The target was a sensory box sensor histidine kinase/response regulator from Sagittula, and the sequence used may be a single domain of it. The site lay across a helical face and its neighbouring loops, where hydrophobic side chains sat among charged ones.

Target sequence: MPDKRVLIVDDNADLARLMAEICRVLGHDALVAQDLNSGLEALTAGPRVALTLVDVSLPGGRNGFDFVDQARAIQPDLVYALMSGLGSSAERPAHHEDTTVLQKPIPMDQLKAILGGLKKAP

Starting design, a 68-residue minibinder: DDVEEIERLYRKIKSPEKRRRFDDYIQRFLEVVEDAKNNPSPEAAKKAFRRIREIRAYLLRLFILLVQ

Structure prediction before any mutation:
């Protein structure tokens, strides 16, 4: 069902496209963005997004936590998870100490669980 | 060998249409590997090798899903 769309924000275009294809094989349409500003633009100008997967490290000294803060201001019901090579050990702002940070490469069971949760949303 | 495992899974994808759709991902991976050999700084090389490992991991996962 392509009506629960995913936005993938990662500066590595090859990784973002592969993640998008994996989401599509799992039944979810997907968009890619490679920096904070283009990710926010996808949320405001593009098709409705139900979930964003965003890398902690973004270009220009930006980070995924800043992206999530700004994205949730635009769309308060947005579901999100961050991605990092350090997983839960990634340094984070205090207001994100309880935020999910998945370790890259994301295990398939964790990705399926997150995507499956979208189907259950009211 | 990283490439051999990817190509082995690719050949196991039963649908010829799915195989053709993803031809470019193998070629793109080979390009990324070749480009990494041309990095002039140790920091760039380390980042390139990390990204190669990540791309390989997701490509294998994609093809495993397509084989199933």
């Amino acid at each position: 069902m392509p009506d629960k769309r995913v936005l993938i924000v990662d500066d590595n275009a090859d990784l973002a496209r592969l993640m998008a294809e994996i989401c599509r094989v799992l039944g979810h349409d997907a968009l890619v963005a490679q920096d904070l500003n283009s990710g926010l633009e996808a949320l405001t100008a593009g098709p409705r997004v139900a979930l964003t997967l965003v890398d902690v490290s973004l270009p220009g000294g930006r980070n995924g936590f800043d992206f999530v803060d700004q994205a949730r201001a635009i769309q308060p019901d947005l579901v999100y998870a961050l991605m990092s090579g350090l997983g839960s050990s990634a340094e984070r702002p205090a207001h994100h100490e309880d935020t999910t940070v998945l370790q890259k490469p994301i295990p398939m069971d964790q990705l399926k669980a997150i995507l499956g949760g979208l189907k259950k949303a009211p | 060998d990283d490439v051999e495992e990817i190509e082995r899974l690719y050949r196991k994808i039963k649908s010829p249409e799915k195989r053709r759709r993803f031809d470019d991902y193998i070629q793109r991976f080979l390009e990324v590997v070749e480009d990494a050999k041309n990095n002039p700084s140790p920091e760039a090389a380390k980042k390139a090798f990390r990204r190669i490992r990540e791309i390989r991991a997701y490509l294998l996962r994609l093809f495993i899903l397509l084989v199933q």

The binder faced the site with its second and third helices. Each mutant was made from the parent sequence, meaning the best design up to that point, and was compared with it. Every structure and binding outcome here came from computation, and nothing was measured.

## Mutant 1: Ile55Val

If Ile55Val were tested, the prediction was that it would come out behind the parent sequence. Ile55, in the binder's third helix, lay against target Asp14 and Leu18. Valine, one carbon shorter, kept only the contact with Leu18, and binder Phe22 also came away from target Glu21. The position probably needed the reach of isoleucine, which was retained.

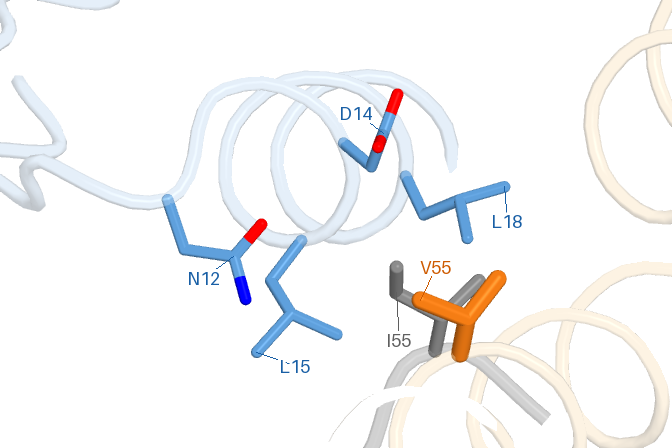
Ile55Val, with the old side chain in gray, the new one in orange, and target Asn12, Asp14, Leu15 and Leu18 in blue. In every panel, a dashed line is a polar contact in that particular model; only those that persist from model to model count as bonds in the text.

## Mutant 2: Lys47Val

Benchmarked against the parent sequence, Lys47Val ranked lower for predicted binding. Neither residue at this third-helix position made a lasting contact with the target, and small shifts elsewhere did not explain the result. Valine's low preference for helices may have contributed. Lys47 stayed.

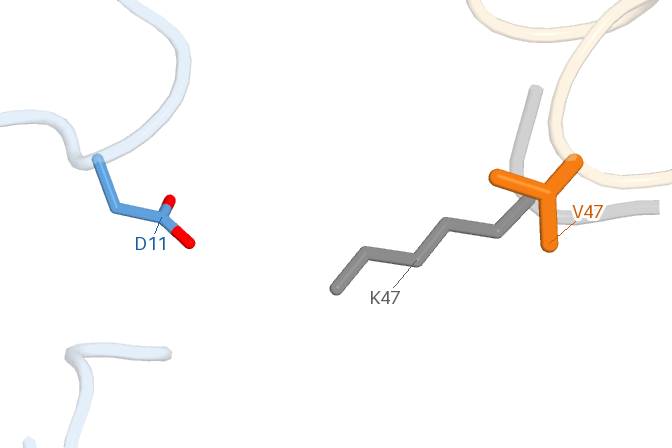
Lys47Val, shown with target Asp11.

## Mutant 3: Leu59Met

Leu59Met could be called neutral for predicted binding. Both side chains reached from the third helix to target Leu18, suggesting that either medium-sized hydrophobic residue could serve. Binder Tyr25 lost its hydrogen bond to target Glu21 without an evident net cost. The parent sequence was kept.

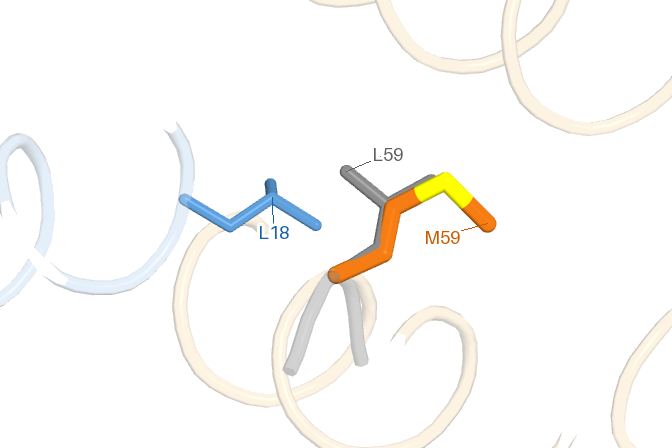
Leu59Met beside target Leu18.

## Mutant 4: Glu54Ile

Modelled binding after Glu54Ile was weaker. Glu54, in the third helix, only grazed target Leu15 and Lys104, whereas isoleucine settled against target Leu15 and Pro105. However, binder Ile55 lost target Asp14, and binder Phe22 lost target Glu21. The rigid, branched side chain may have gained its own packing at the expense of other residues, so it was not adopted.

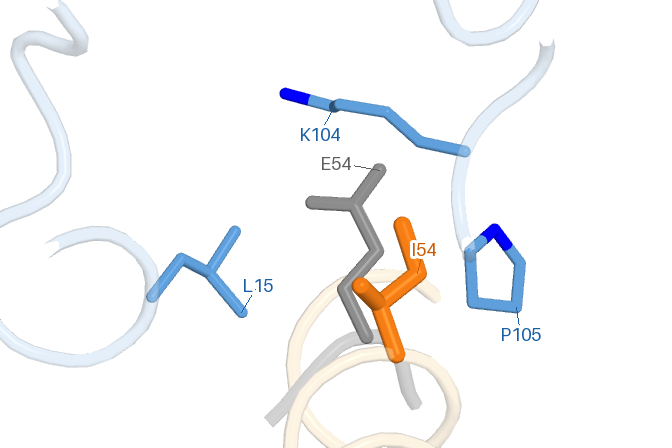
Glu54Ile with target Leu15, Lys104 and Pro105.

## Mutant 5: Ile55Ser/Arg61Gln

In mutant Ile55Ser/Arg61Gln, predicted target binding was greatly diminished. On the third helix, Ile55 had covered target Asp14 and Leu18, while Arg61 had lain along target Pro105 and Met108 and hydrogen-bonded to the backbone of target Ile106. The mutant could not be placed reliably and was set aside. Losing hydrophobic bulk at position 55 was a plausible cause, although the two effects could not be separated.

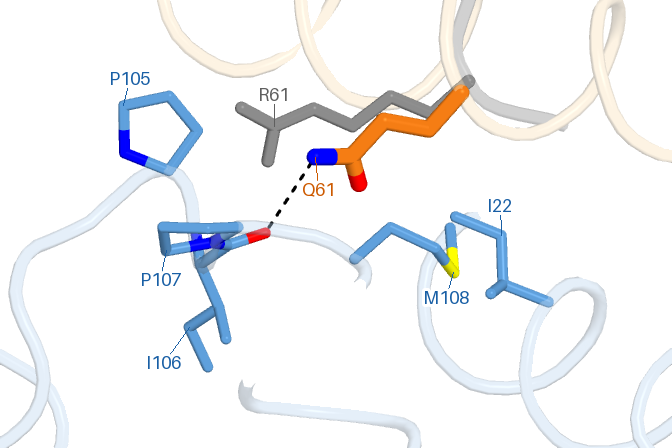
The Arg61Gln substitution with target Ile22, Pro105, Ile106, Pro107 and Met108.

## Mutant 6: Leu62Met/Leu65Gln

Computed affinity after Leu62Met/Leu65Gln stood far below that of the parent sequence. Near the end of the third helix, Leu62 had rested on target Glu21 and Ile22, and Leu65 on target Val25, Leu26 and Met108. No trustworthy bound arrangement emerged for the mutant. A polar glutamine would seem poorly suited to that hydrophobic patch, but methionine may have shared the blame. Both leucines stayed.

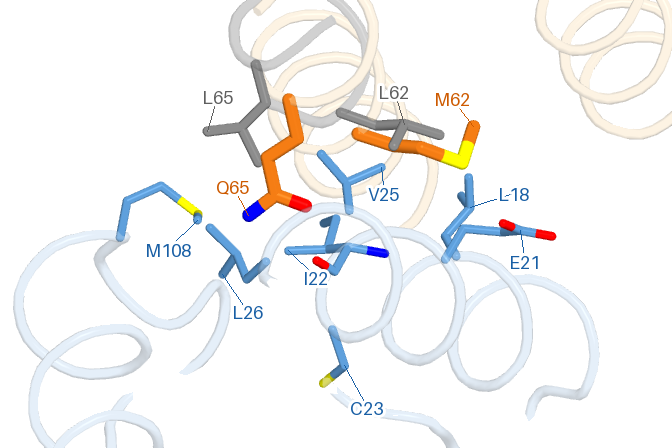
Leu62Met/Leu65Gln laid onto the earlier design's pose, with target residues including Glu21, Ile22, Val25, Leu26 and Met108.

## Mutant 7: Ile55Pro

If tested, Ile55Pro was expected to finish far behind the parent sequence. It removed the side chain that met target Asp14 and Leu18, and the binder's position became uncertain. Proline cannot donate a backbone hydrogen bond, so it probably also distorted the middle of the third helix. It was discarded.

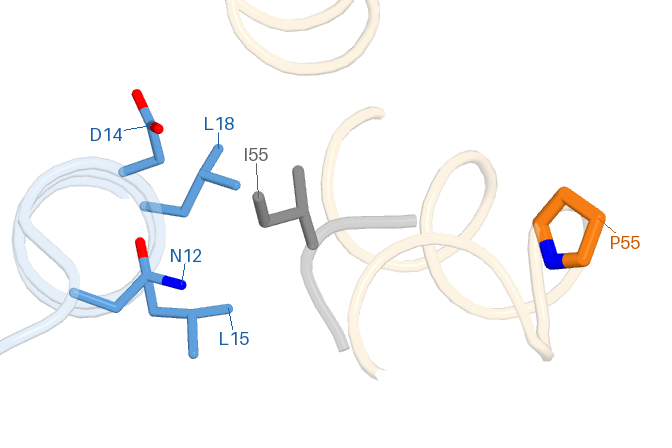
Ile55Pro superimposed on the earlier design's pose, with target Asn12, Asp14, Leu15 and Leu18.

## Mutant 8: Val32Leu

Set against the parent sequence, Val32Leu ranked higher for predicted binding. Both residues only brushed target Asp14 from the second helix, so the contacts offered no explanation. Leucine reaches farther and favors helices more than valine does, and either property might have helped. Leu32 was carried forward.

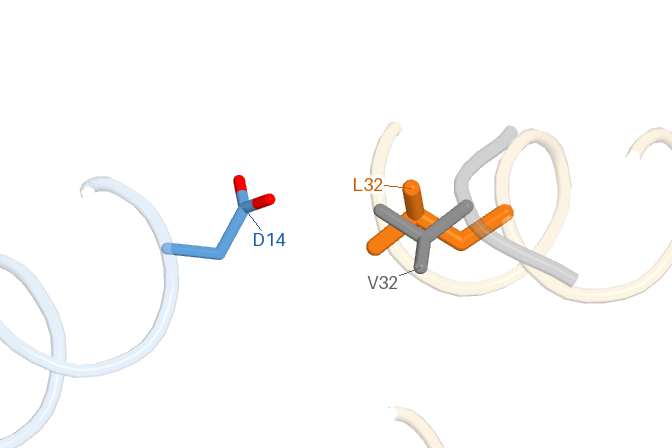
Val32Leu near target Asp14.

## Mutant 9: Ala57Ile

The prediction marked Ala57Ile as neutral for binding the target. Alanine already touched target Pro105 from the third helix, and isoleucine found no further partner. Elsewhere, binder Leu65 gained target Ile22 while binder Phe22 lost target Glu21. Extra bulk appeared to offer little, and Ala57 remained.

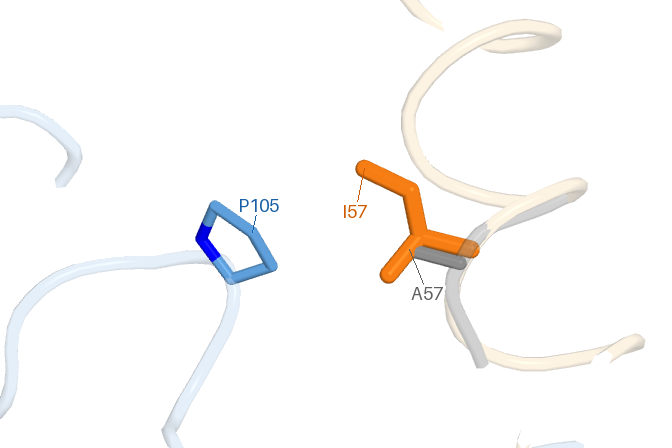
Ala57Ile beside target Pro105.

## Mutant 10: Tyr58Leu

Predicted binding after Tyr58Leu was about the same. Tyr58, in the third helix, spanned target Leu15, Leu18, Met19, Ile22 and Pro105 and hydrogen-bonded to the backbone of target Ile106. Leucine kept the contacts with the target helix but gave up those with the loop.

Binder Arg61 gained a hydrogen bond to the backbone of target Pro105, while salt bridges from binder Arg51 and Glu54 to target Asp11 and Lys104, respectively, disappeared. Covering the hydrophobic patch may have mattered more than having an aromatic ring. Tyr58 was retained.

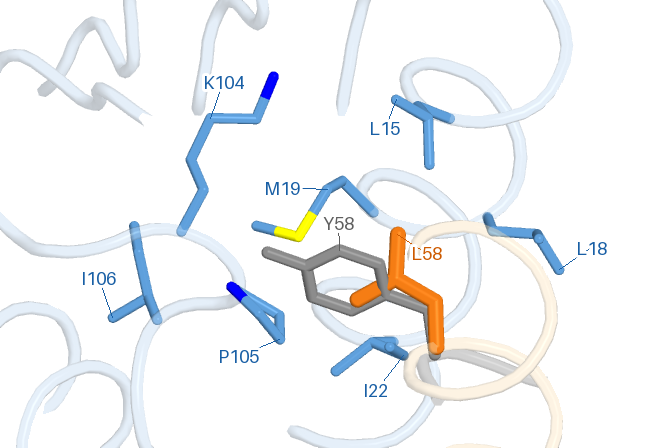
Tyr58Leu among target Leu15, Leu18, Met19, Ile22, Lys104, Pro105 and Ile106.

## Mutant 11: Phe22Gly

Mutant Phe22Gly showed enhanced target binding in the model. Phe22, in the second helix, had leaned on target Glu21, whereas glycine made no persistent contact. An aromatic ring is a poor partner for a carboxylate, and removing it may have eased crowding or left the charge better hydrated, although no new contact confirmed this. Gly22 joined Leu32 in the parent sequence.

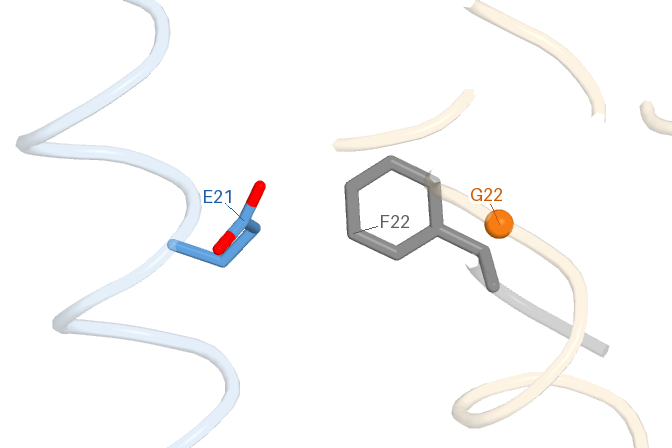
Phe22Gly with target Glu21.

## Mutant 12: Pro42Gly/Arg51His

Predicted affinity after Pro42Gly/Arg51His stood roughly level with that of the parent sequence. Position 42, early in the third helix, had no regular target partner before or after. Further along, Arg51 had only skimmed target Asn12, whereas histidine hydrogen-bonded to target Asn12 and Asp14 and rested against the latter. The new bonds may merely have repaid the cost of displacing water, or the substitutions may have offset each other. Neither was kept.

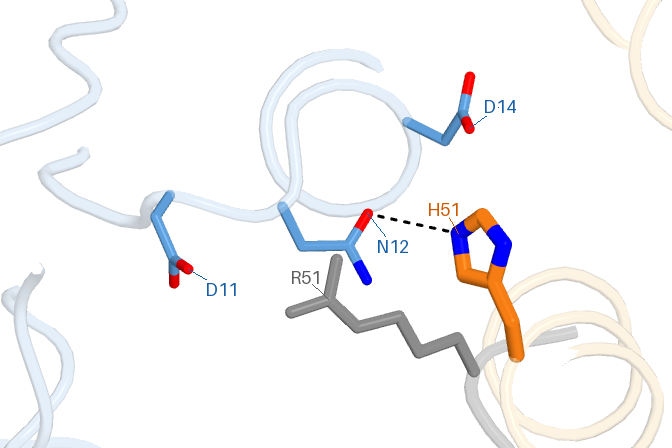
The Arg51His substitution with target Asp11, Asn12 and Asp14.

## Mutant 13: Arg21Gln/Leu32Ile

If put to the test, Arg21Gln/Leu32Ile was predicted to trail the parent sequence by a wide margin. In the second helix, Arg21 had formed a salt bridge with target Glu21, which neutral glutamine scarcely reached. Isoleucine preserved the contact that Leu32 now made with target Asp14. The lost charge pair was the visible suspect, but a β-branched residue at position 32 could also have hurt. Both were dropped.

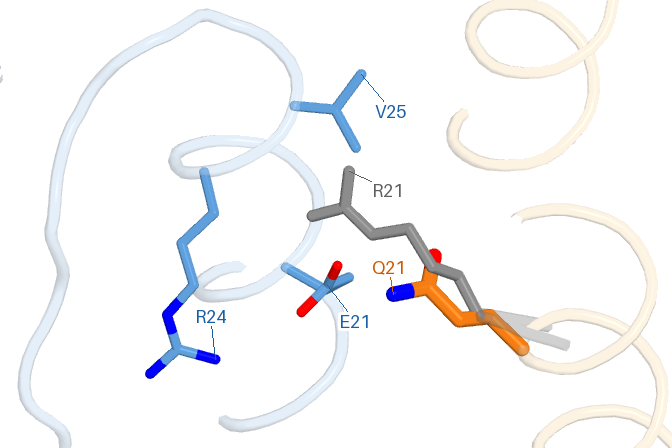
The Arg21Gln substitution with target Glu21, Arg24 and Val25.

## Mutant 14: Ile55Val

Compared with the updated parent sequence, Ile55Val again ranked lower for computed binding. Binder Ile55 now touched target Asp14, Leu15 and Leu18, and valine held only Leu15. The same result in two backgrounds strengthened the inference that side-chain length mattered here, and Ile55 stayed.

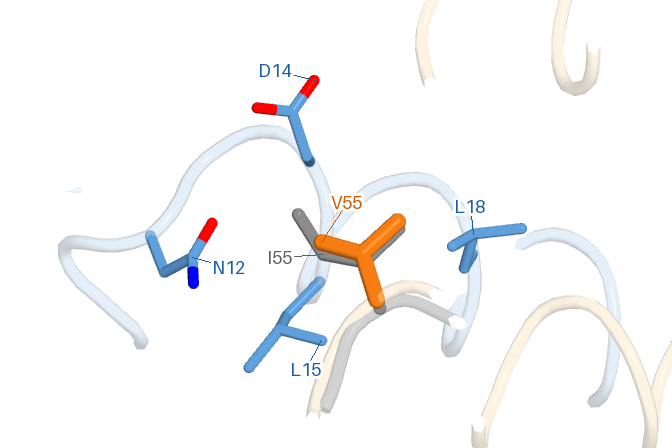
Ile55Val with target Asn12, Asp14, Leu15 and Leu18.

## Mutant 15: Arg61Glu/Leu62Tyr

Arg61Glu/Leu62Tyr counted as neutral for predicted binding. On the third helix, glutamate kept arginine's contact with target Met108 but lost the hydrogen bond to the backbone of target Ile106. Tyrosine kept leucine's contacts with target Glu21 and Ile22, added target Leu18 and Val25, and hydrogen-bonded to Glu21, while binder Tyr25 lost its own bond to that residue. Gains and losses may have cancelled, and the parent sequence was unchanged.

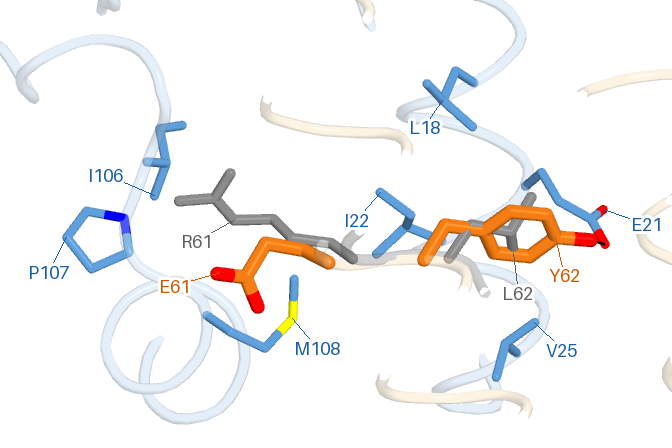
Arg61Glu/Leu62Tyr with target Leu18, Glu21, Ile22, Val25, Ile106, Pro107 and Met108.

## Mutant 16: Leu32Val

Binding after Leu32Val, a return to the starting residue, was predicted to be weaker. Binder Leu32 sat against target Asp14, which valine hardly touched. Binder Arg51 gained a salt bridge to that aspartate, evidently without making up the difference. This agreed with the earlier preference for leucine, which was retained.

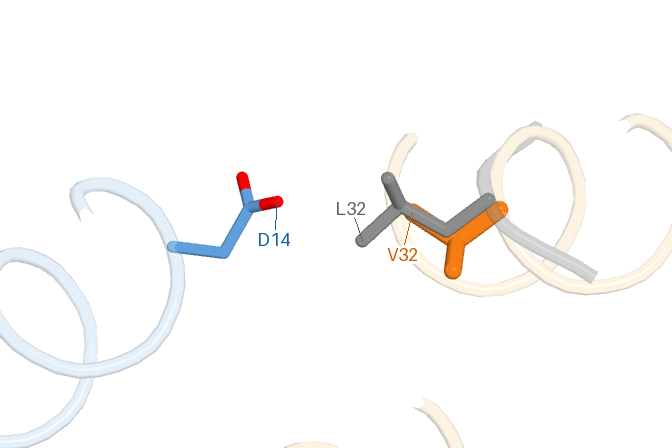
Leu32Val near target Asp14.

## Mutant 17: Glu54Met/Arg61Gly

For mutant Glu54Met/Arg61Gly, computed target binding was enhanced. Binder Glu54 had by now come to rest on target Leu15 and pair with target Lys104. Methionine gave up the salt bridge and lay across target Leu15, Lys104 and Pro105. Glycine at binder position 61 lost the hydrogen bond to target Ile106 and only grazed target Met108.

Flexible, unbranched methionine may have fitted where isoleucine had disturbed its neighbours, or removing arginine may have let the helix settle. Neither substitution was tried alone, so the credit belonged to the pair, and both were carried forward.

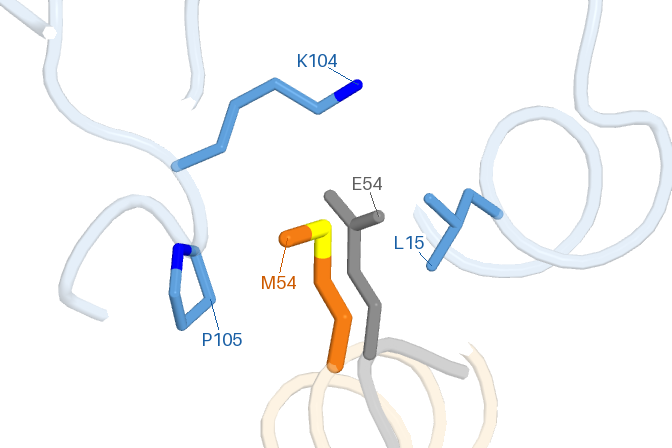
The Glu54Met substitution with target Leu15, Lys104 and Pro105.

## Mutant 18: Arg51His

Modelled affinity after Arg51His stood far below that of the parent sequence. This time histidine, like arginine, made only glancing contact with target Asn12. Binder Tyr25 lost its hydrogen bond to target Glu21, and binder Met54 slipped off target Pro105, though these changes hardly explained so large a fall. Histidine had been tolerated alongside Pro42Gly in an earlier background, so its effect seemed to depend on context. Arg51 stayed.

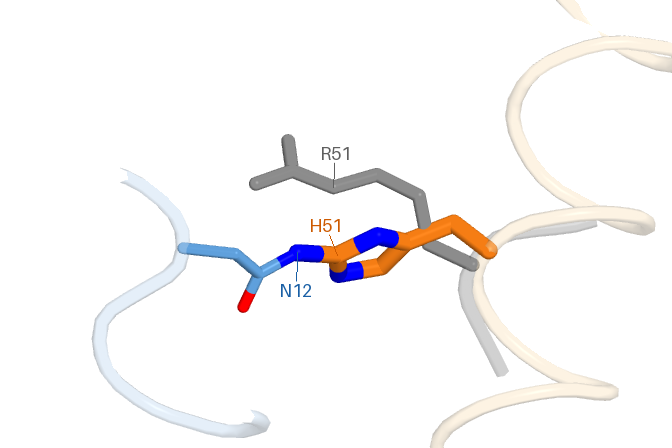
Arg51His beside target Asn12.

## Mutant 19: Leu65Trp

If Leu65Trp were tested, it would be expected to fall behind the parent sequence. At the end of the third helix, leucine had met target Val25 and Leu26, while tryptophan met target Val25 and Met108. Binder Leu32, Tyr58 and Leu62 gained contacts, but binder Ile55 lost target Asp14 and Leu18. The large ring may have levered the helix away from that part of the site, and it was not kept.

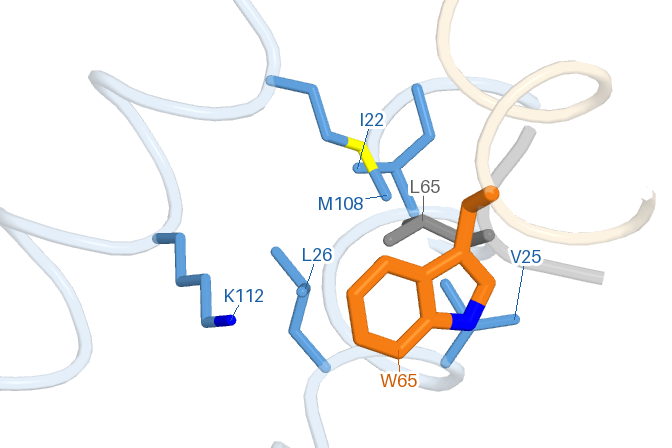
Leu65Trp with target Ile22, Val25, Leu26, Met108 and Lys112.

## The final design and what the predictions favored

The best design was mutant 17, which carried Phe22Gly/Val32Leu/Glu54Met/Arg61Gly relative to the start. It ranked far above the starting design for predicted binding, and its interface was modelled with confidence.

Final sequence: DDVEEIERLYRKIKSPEKRRRGDDYIQRFLELVEDAKNNPSPEAAKKAFRRIRMIRAYLLGLFILLVQ

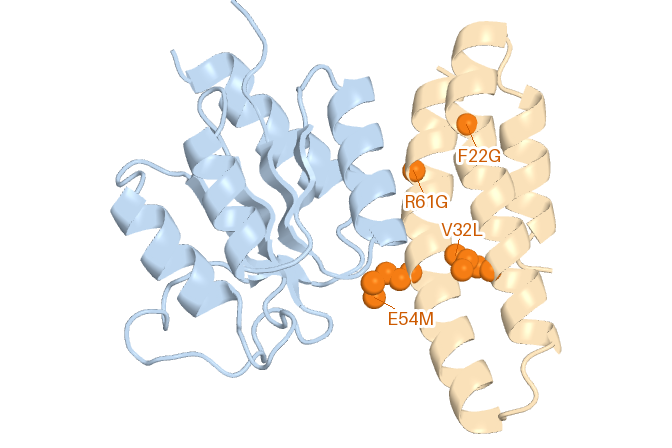
The whole final complex, with the target in pale blue, the binder in pale orange, and side chains that differ from the start as orange spheres.

The predictions favored a hydrophobic face on the binder's third helix. Met54, Ile55, Tyr58 and Leu59 together covered target Leu15, Leu18, Met19, Ile22 and the loop around Pro105, where a small binder Ala57 sufficed. Binder Leu62, Leu65 and Leu66 extended that face toward target Val25 and Leu26. Position 55 did best with isoleucine and position 65 with leucine, whereas position 58 accepted leucine and position 59 methionine. Met54 was favored as a pair with Gly61.

On the second helix, the favored design complemented the target's acidic residues. Binder Arg21 paired with target Glu21 and binder Arg28 with target Asp14, while binder Tyr25 lay over target Arg17 and Leu18 and hydrogen-bonded to Glu21. None of these binder residues was substituted alone, so their importance rested mainly on the modelled structure. Leucine was preferred to valine at position 32, and glycine to phenylalanine at position 22.

The predictions argued against a shorter side chain or proline at binder position 55, isoleucine at 54, tryptophan at 65, valine at 47 and, in the final background, histidine at 51. Pairs of substitutions that put a polar residue at 55 or 65, or removed the charge at 21, fared especially poorly. Added contacts were no guarantee of better predicted binding, particularly when they came at the expense of the packing around binder Ile55.